# Side-chain replacements in a minibinder against a 4VR domain protein

The target is a 4-vinyl reductase (4VR) domain-containing protein from Aquificales.

Target sequence: MKDQEVLSRVRIFLREEGVIVPKGPIKEFYSQLMKLSGFGIGGLLVFSGKKAGKMAGTYIKSIVGDENPSVEKVADYVSAFLEETGICKVENYELSDSQIIFKVKDSIFAQDVDNKKPVCMPLSGALAGVFEEVTKKEWDCREIECQAQGKERCIFEIKLKH

Starting binder: SEFDALSAKVDEVFDYNIGQVREAGKNGDKDLIKLEKDMKMAKKNKKKEVKKQKKKKDKEKGLKKATSALLLLTFLLKNQIALINAN

Every structure and binding change below is a model's prediction for that variant, not a measurement.

## 1. Lys30 to His and Lys34 to Ile

With Lys30 to His and Lys34 to Ile, both in its second helix, the binder is predicted to be less likely to bind. Lys30 forms a salt bridge with target Glu138, while Lys34 only grazes target Asp140. The model cannot place the variant reliably. A mostly neutral histidine is probably a poor partner for the glutamate, though the two replacements are not tested apart. The starting design remains the template, the best so far.

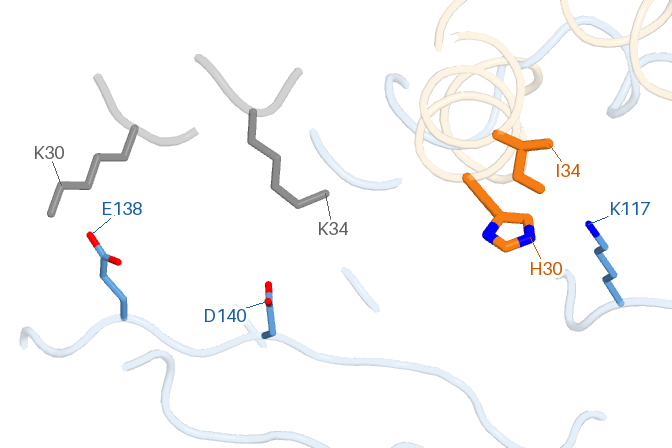
Lys30 to His and Lys34 to Ile are overlaid on the template's pose, with old side chains gray, new ones orange, and target Lys117, Glu138 and Asp140 blue. These views use one predicted model apiece and draw its polar contacts as dashes; the description keeps to bonds found in a majority of the models.

## 2. Ala42 to Val and Gln80 to Ile

Ala42 to Val and Gln80 to Ile make binding far more likely, by the model. In the second helix, Ala42 hardly reaches target Phe39 and Gly40, whereas valine rests against Phe39 and Ile41. In the third, Gln80 lies against target Phe47 and Ser48, and isoleucine meets Leu44 and Phe47. Both branched, nonpolar side chains plausibly suit this hydrophobic surface, and neither can take the credit alone.

The pose also shifts. Binder Met39 reaches target Leu44, and binder Asn45 settles against target Phe39, hydrogen bonding to its backbone. Binder Asp29 loses its salt bridge to target Lys51, and binder Leu35 and Ala66 leave target Gly43 and Phe39, respectively. This variant becomes the template.

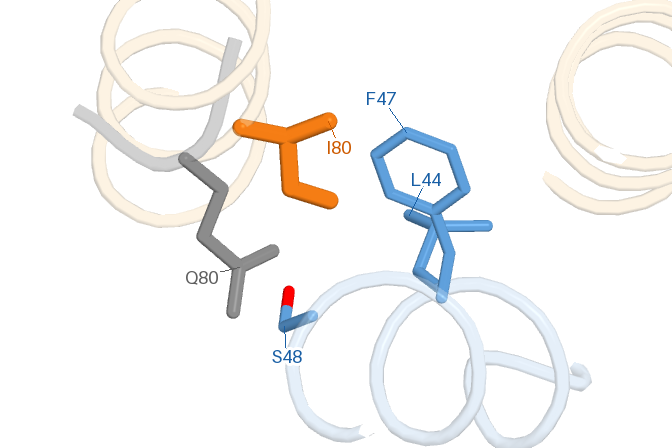
Gln80 to Ile is shown with target Leu44, Phe47 and Ser48, the old binder overlaid on the new pose.

## 3. Leu32 to Met and Asn45 to Phe

This step pairs Leu32 to Met with Asn45 to Phe, and the model finds binding far less likely. In the template, Leu32 touches target Phe47 and Asn45 hydrogen bonds to the backbone of target Phe39. No dependable pose emerges for the variant. A phenylalanine side chain cannot make that bond, which may explain the drop, although Met32 could contribute.

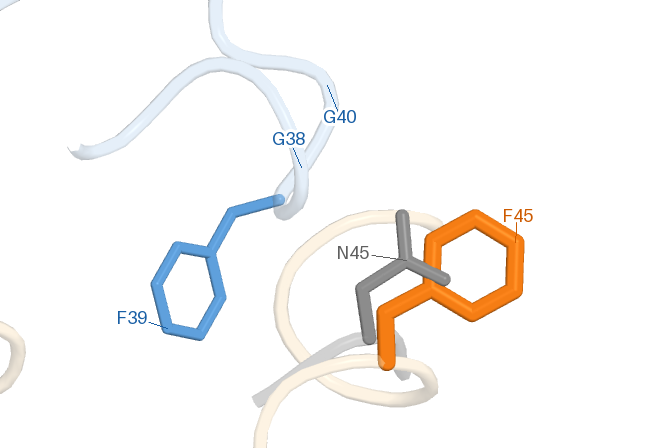
Asn45 to Phe is overlaid on the template's pose beside target Gly38, Phe39 and Gly40.

## 4. Asp31 to Met and Phe75 to Gln

The predicted chance of binding falls sharply with Asp31 to Met and Phe75 to Gln. Asp31 lies against target Phe47 and forms salt bridges with Lys50 and Lys54, despite the like charge of nearby Glu132. Binder Phe75 contacts target Phe29. The variant's placement is uncertain, but it gives up both a negative charge and an aromatic ring, and either loss could matter.

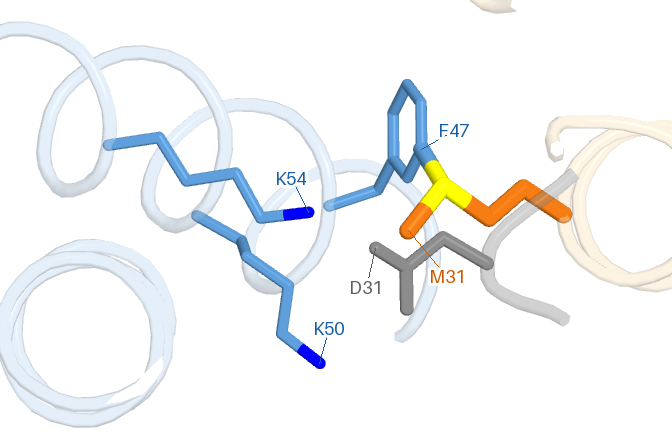
Asp31 to Met appears with target Phe47, Lys50 and Lys54.

## 5. Leu35 to Trp and Leu72 to Tyr

A binder carrying Leu35 to Trp and Leu72 to Tyr is much less likely to bind, by the model. Leu35 sits against target Leu44 and Phe47, and Leu72 against target Gln32 and Leu36. The new rings cannot be located with confidence. One or both may be too bulky for a space that leucine fills.

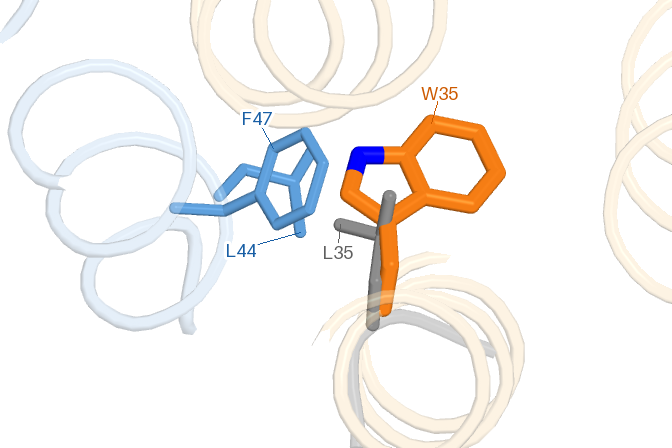
Leu35 to Trp is laid onto the template's pose with target Leu44 and Phe47.

## 6. Ile84 to Tyr

Ile84 to Tyr, near the end of the third helix, lowers the modelled likelihood of binding. Isoleucine rests on target Phe47, while tyrosine only brushes Phe47 and Lys51. The larger side chain makes the poorer contact, which suggests that a compact aliphatic shape fits better here.

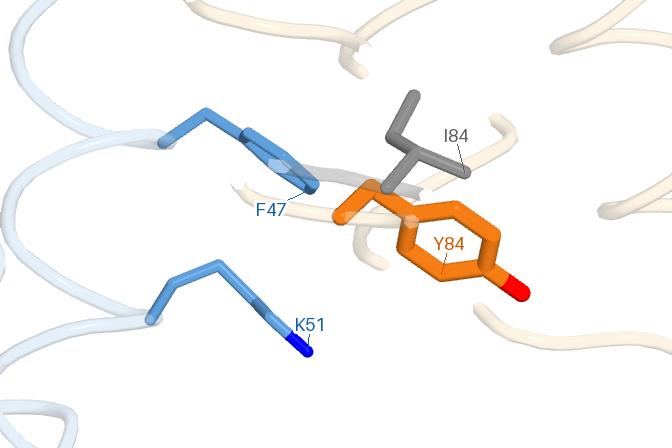
Ile84 to Tyr is shown beside target Phe47 and Lys51.

## 7. Leu32 to Ile and Leu83 to Phe

Leu32 to Ile together with Leu83 to Phe leaves the design far less likely to bind in the prediction. Leu32 contacts target Phe47 and Leu83 contacts the adjacent Ser48. The model settles on no clear arrangement for the variant. Both replacements stay hydrophobic, so altered shape is the likelier cause, at either position.

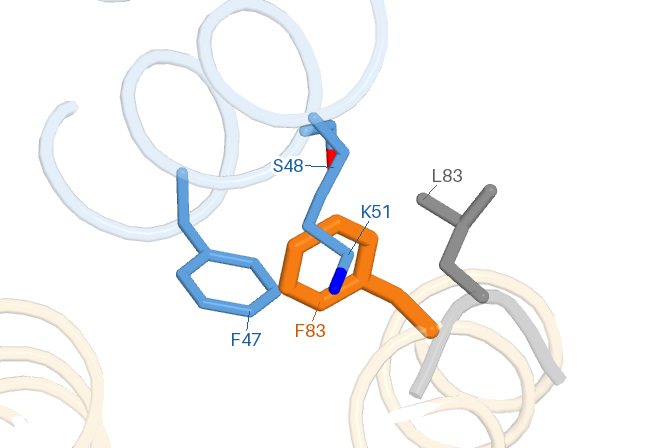
Leu83 to Phe is overlaid on the template's pose near target Phe47, Ser48 and Lys51.

## 8. Lys46 to Trp and Leu72 to Trp

With Lys46 to Trp and Leu72 to Trp, the model rates binding about as likely as before. Position 46 touches target Phe39 with either side chain. Trp72 keeps leucine's contacts with target Gln32 and Leu36 and adds Phe29 and Leu33, while binder Leu73 loses target Phe39. The wider contact brings no net gain, and the template stays. Since position 72 accepts a large ring, Trp35 looks the more probable culprit in step 5.

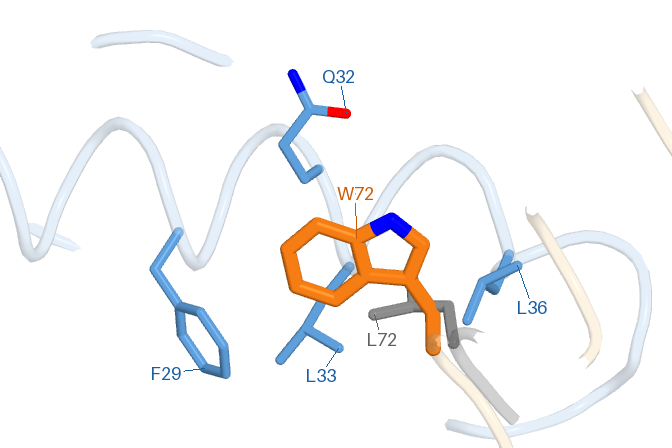
Leu72 to Trp appears among target Phe29, Gln32, Leu33 and Leu36.

## 9. Lys34 to Thr and Glu49 to Gln

Lys34 to Thr and Glu49 to Gln leave the predicted chance of binding essentially unchanged. Lys34 skims target Gly43 in this template, and threonine makes no lasting contact. Gln49 lies against target Phe39 just as glutamate does, so the charge there appears dispensable. Neither replacement is kept.

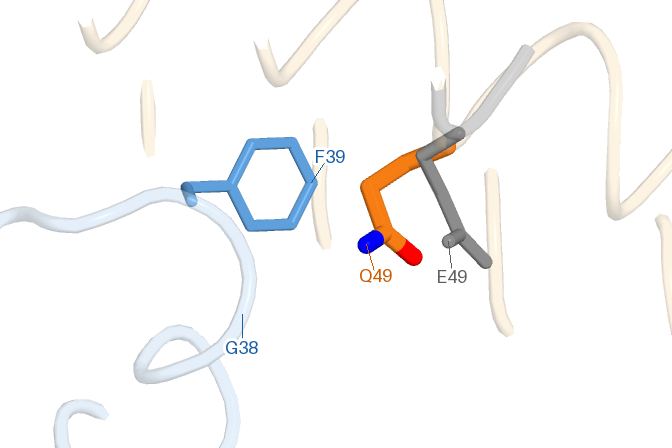
Glu49 to Gln is shown with target Gly38 and Phe39.

## 10. Val42 to Trp

The single replacement Val42 to Trp makes binding far less likely, according to the model. Valine nestles against target Phe39 and Ile41, and with tryptophan the binder has no reliable placement. The site probably has room for a small branched side chain but not for an indole ring.

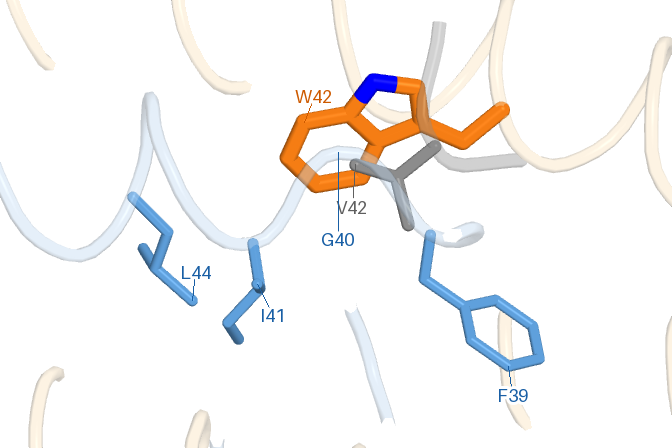
Val42 to Trp is drawn with target Phe39, Gly40, Ile41 and Leu44.

## 11. Val42 to Tyr and Leu72 to Met

Combining Val42 to Tyr with Leu72 to Met greatly reduces the computed likelihood of binding. Val42 normally meets target Phe39 and Ile41, and Leu72 meets target Gln32 and Leu36; the variant's contacts are unresolved. Crowding by a ring at position 42 would agree with step 10, though an effect of Met72 cannot be excluded.

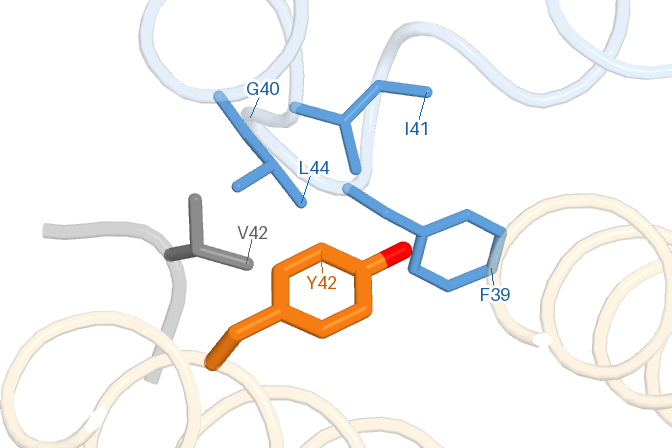
Val42 to Tyr appears beside target Phe39, Gly40, Ile41 and Leu44.

## 12. Leu35 to Glu

After Leu35 to Glu, the design is predicted to be far less likely to bind. Leucine covers target Leu44 and Phe47, and the model finds no convincing pose with glutamate. Burying a carboxylate against these nonpolar residues would strip away its water without supplying a charged partner, a likely reason for the loss.

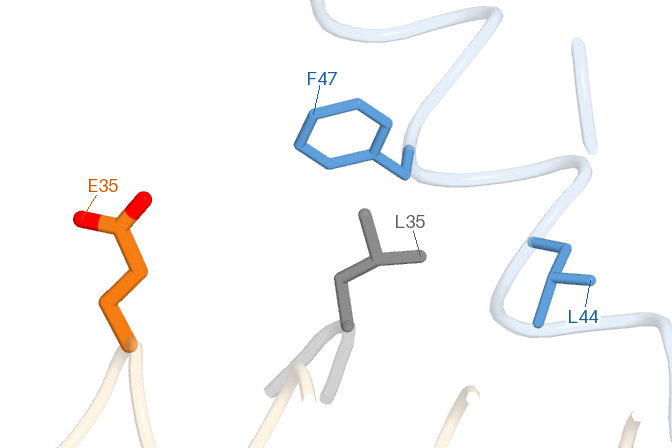
Leu35 to Glu is overlaid on the template's pose next to target Leu44 and Phe47.

## 13. Ala69 to Gln

Ala69 to Gln, in the third helix, makes the design more likely to bind, by the model. Alanine touches only target Phe39, while glutamine spans Leu36 and Phe39. Elsewhere, binder Leu76 loses contact with target Leu44. No new hydrogen bond to the target appears, so the benefit probably comes from the longer side chain's reach. The template now carries Gln69.

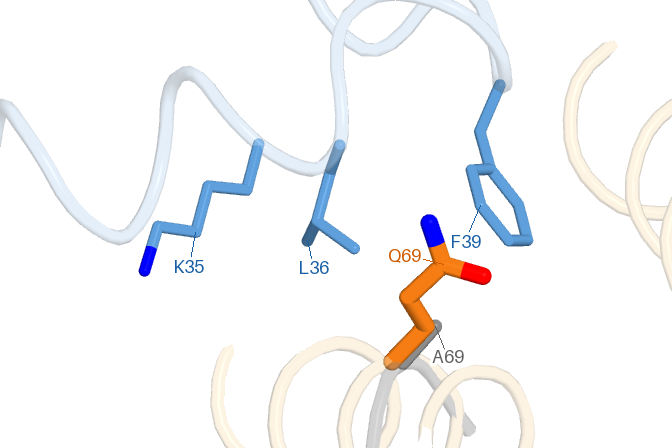
Ala69 to Gln is shown with target Lys35, Leu36 and Phe39.

## 14. Asn45 to Met

With Asn45 to Met, modelled binding becomes much less likely. Methionine still touches target Phe39 and adds Gly40, but the hydrogen bond to the Phe39 backbone is gone. Binder Leu76 regains target Leu44, and binder Lys30 no longer presses against target Glu138. Together with step 3, this suggests that nonpolar contact cannot stand in for asparagine's hydrogen bond.

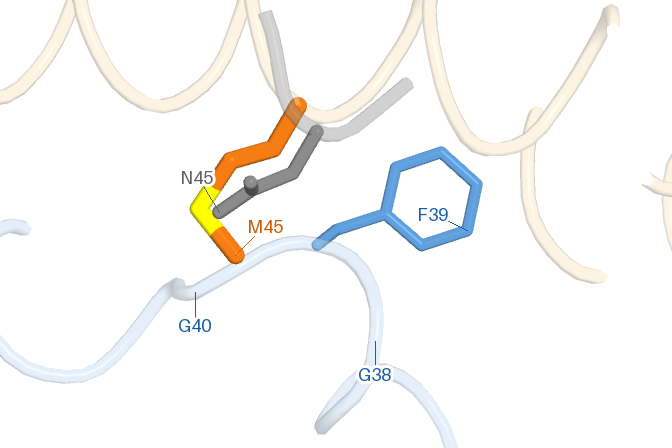
Asn45 to Met is drawn beside target Gly38, Phe39 and Gly40.

## 15. Lys46 to Met and Asn79 to Phe

Lys46 to Met and Asn79 to Phe raise the predicted likelihood of binding. Methionine lies against target Phe39 as lysine does, but brings no charge to the ring. Asn79 has no stable target contact, and Phe79 only grazes target Ser48. Elsewhere, binder Val42 gains target Gly40 and Leu44, binder Leu72 gains target Phe29, and binder Lys30 loses its close packing with target Glu138. The direct contacts explain little; the pair may help by seating the helices more snugly. Both replacements enter the template.

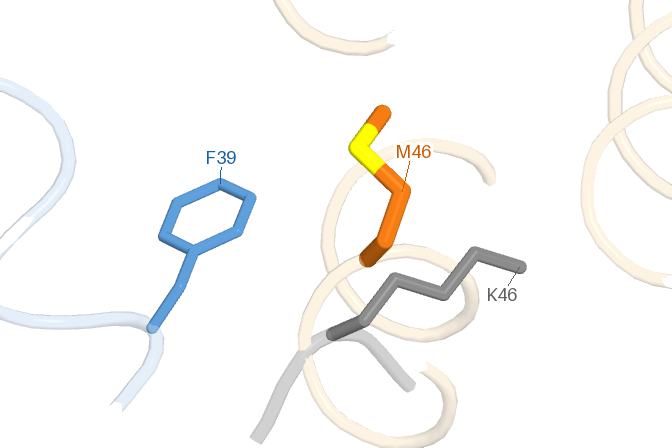
Lys46 to Met appears next to target Phe39.

## 16. Glu49 to Tyr

Glu49 to Tyr makes binding neither more nor less likely to any clear degree in the model. Tyrosine contacts target Phe39 as glutamate does, and binder Val42 loses target Gly40. As in step 9, position 49 seems tolerant of different chemistry. The template keeps glutamate.

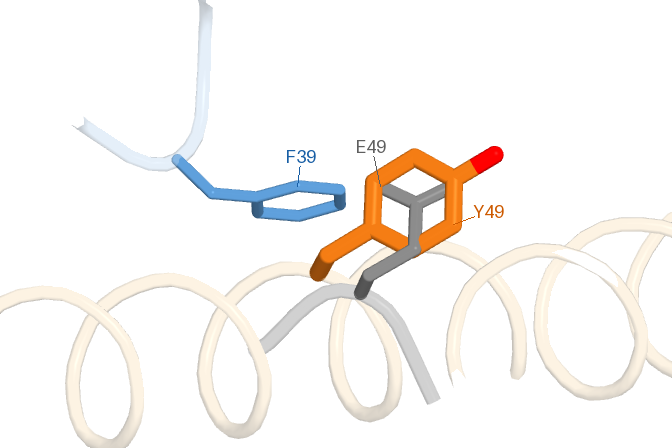
Glu49 to Tyr is shown with target Phe39.

## 17. Val42 to Asn and Leu73 to Pro

Val42 to Asn with Leu73 to Pro gives a design that the model considers far less likely to bind. Val42 contacts target Phe39, Gly40, Ile41 and Leu44, and Leu73 contacts target Leu36 and Phe39. The variant has no trustworthy pose. Asparagine brings a polar amide to a hydrophobic site, and proline tends to break helices, so either could be responsible.

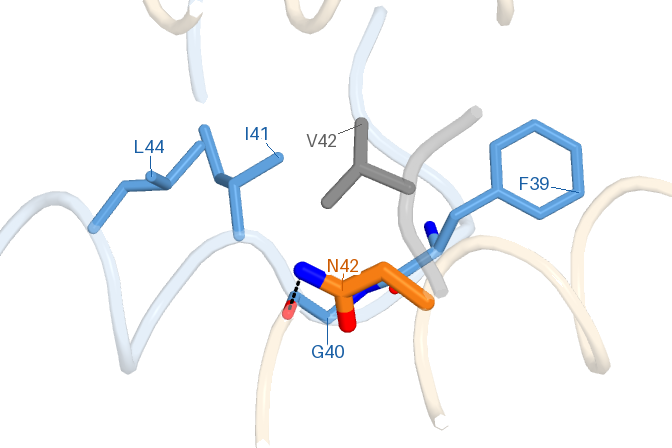
Val42 to Asn is drawn among target Phe39, Gly40, Ile41 and Leu44.

## The final design and what the target favors

The best design is the template from step 15: SEFDALSAKVDEVFDYNIGQVREAGKNGDKDLIKLEKDMKMVKKNMKKEVKKQKKKKDKEKGLKKATSQLLLLTFLLKFIIALINAN

It carries Ala42 to Val, Lys46 to Met, Ala69 to Gln, Asn79 to Phe and Gln80 to Ile. The model is confident in its interface and finds it far more likely to bind than the start.

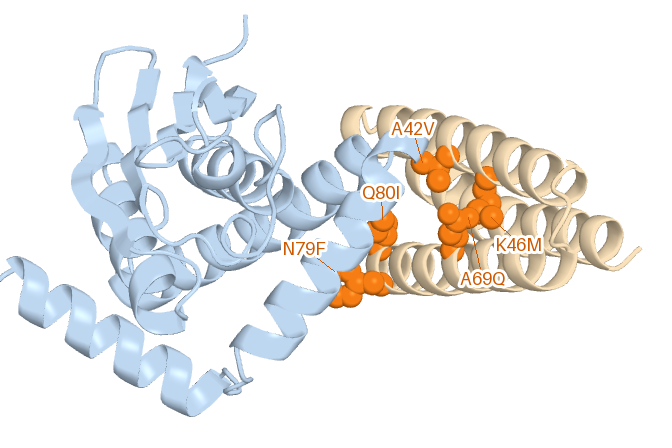
The final complex shows the target in pale blue and the binder in pale orange, with side chains that differ from the start as orange spheres.

The predictions favor two binder helices covering the target's hydrophobic stretch of Leu36, Phe39, Ile41, Leu44 and Phe47 with closely fitting aliphatic side chains. On the binder, that means a small branched residue at 42, leucine at 35 and isoleucine at 84, each supported by a single replacement. Leu32, Met46, Leu73, Phe75, Ile80 and Leu83 complete the surface, though they are tested only in pairs.

The favored polar residues have specific roles. Binder Asn45 hydrogen bonds to the backbone of target Phe39, and Gln69 reaches across target Leu36 and Phe39. Paired replacements also point to keeping binder Asp31 opposite target Lys50 and Lys54, and binder Lys30 opposite target Glu138.

Binder position 49 tolerates change, and positions 46 and 72 together accept tryptophan without benefit. The predictions argue against large rings at 42 and 84, and probably at 35, against a negative charge at 35, and against trading the hydrogen bond at 45 for hydrophobic bulk.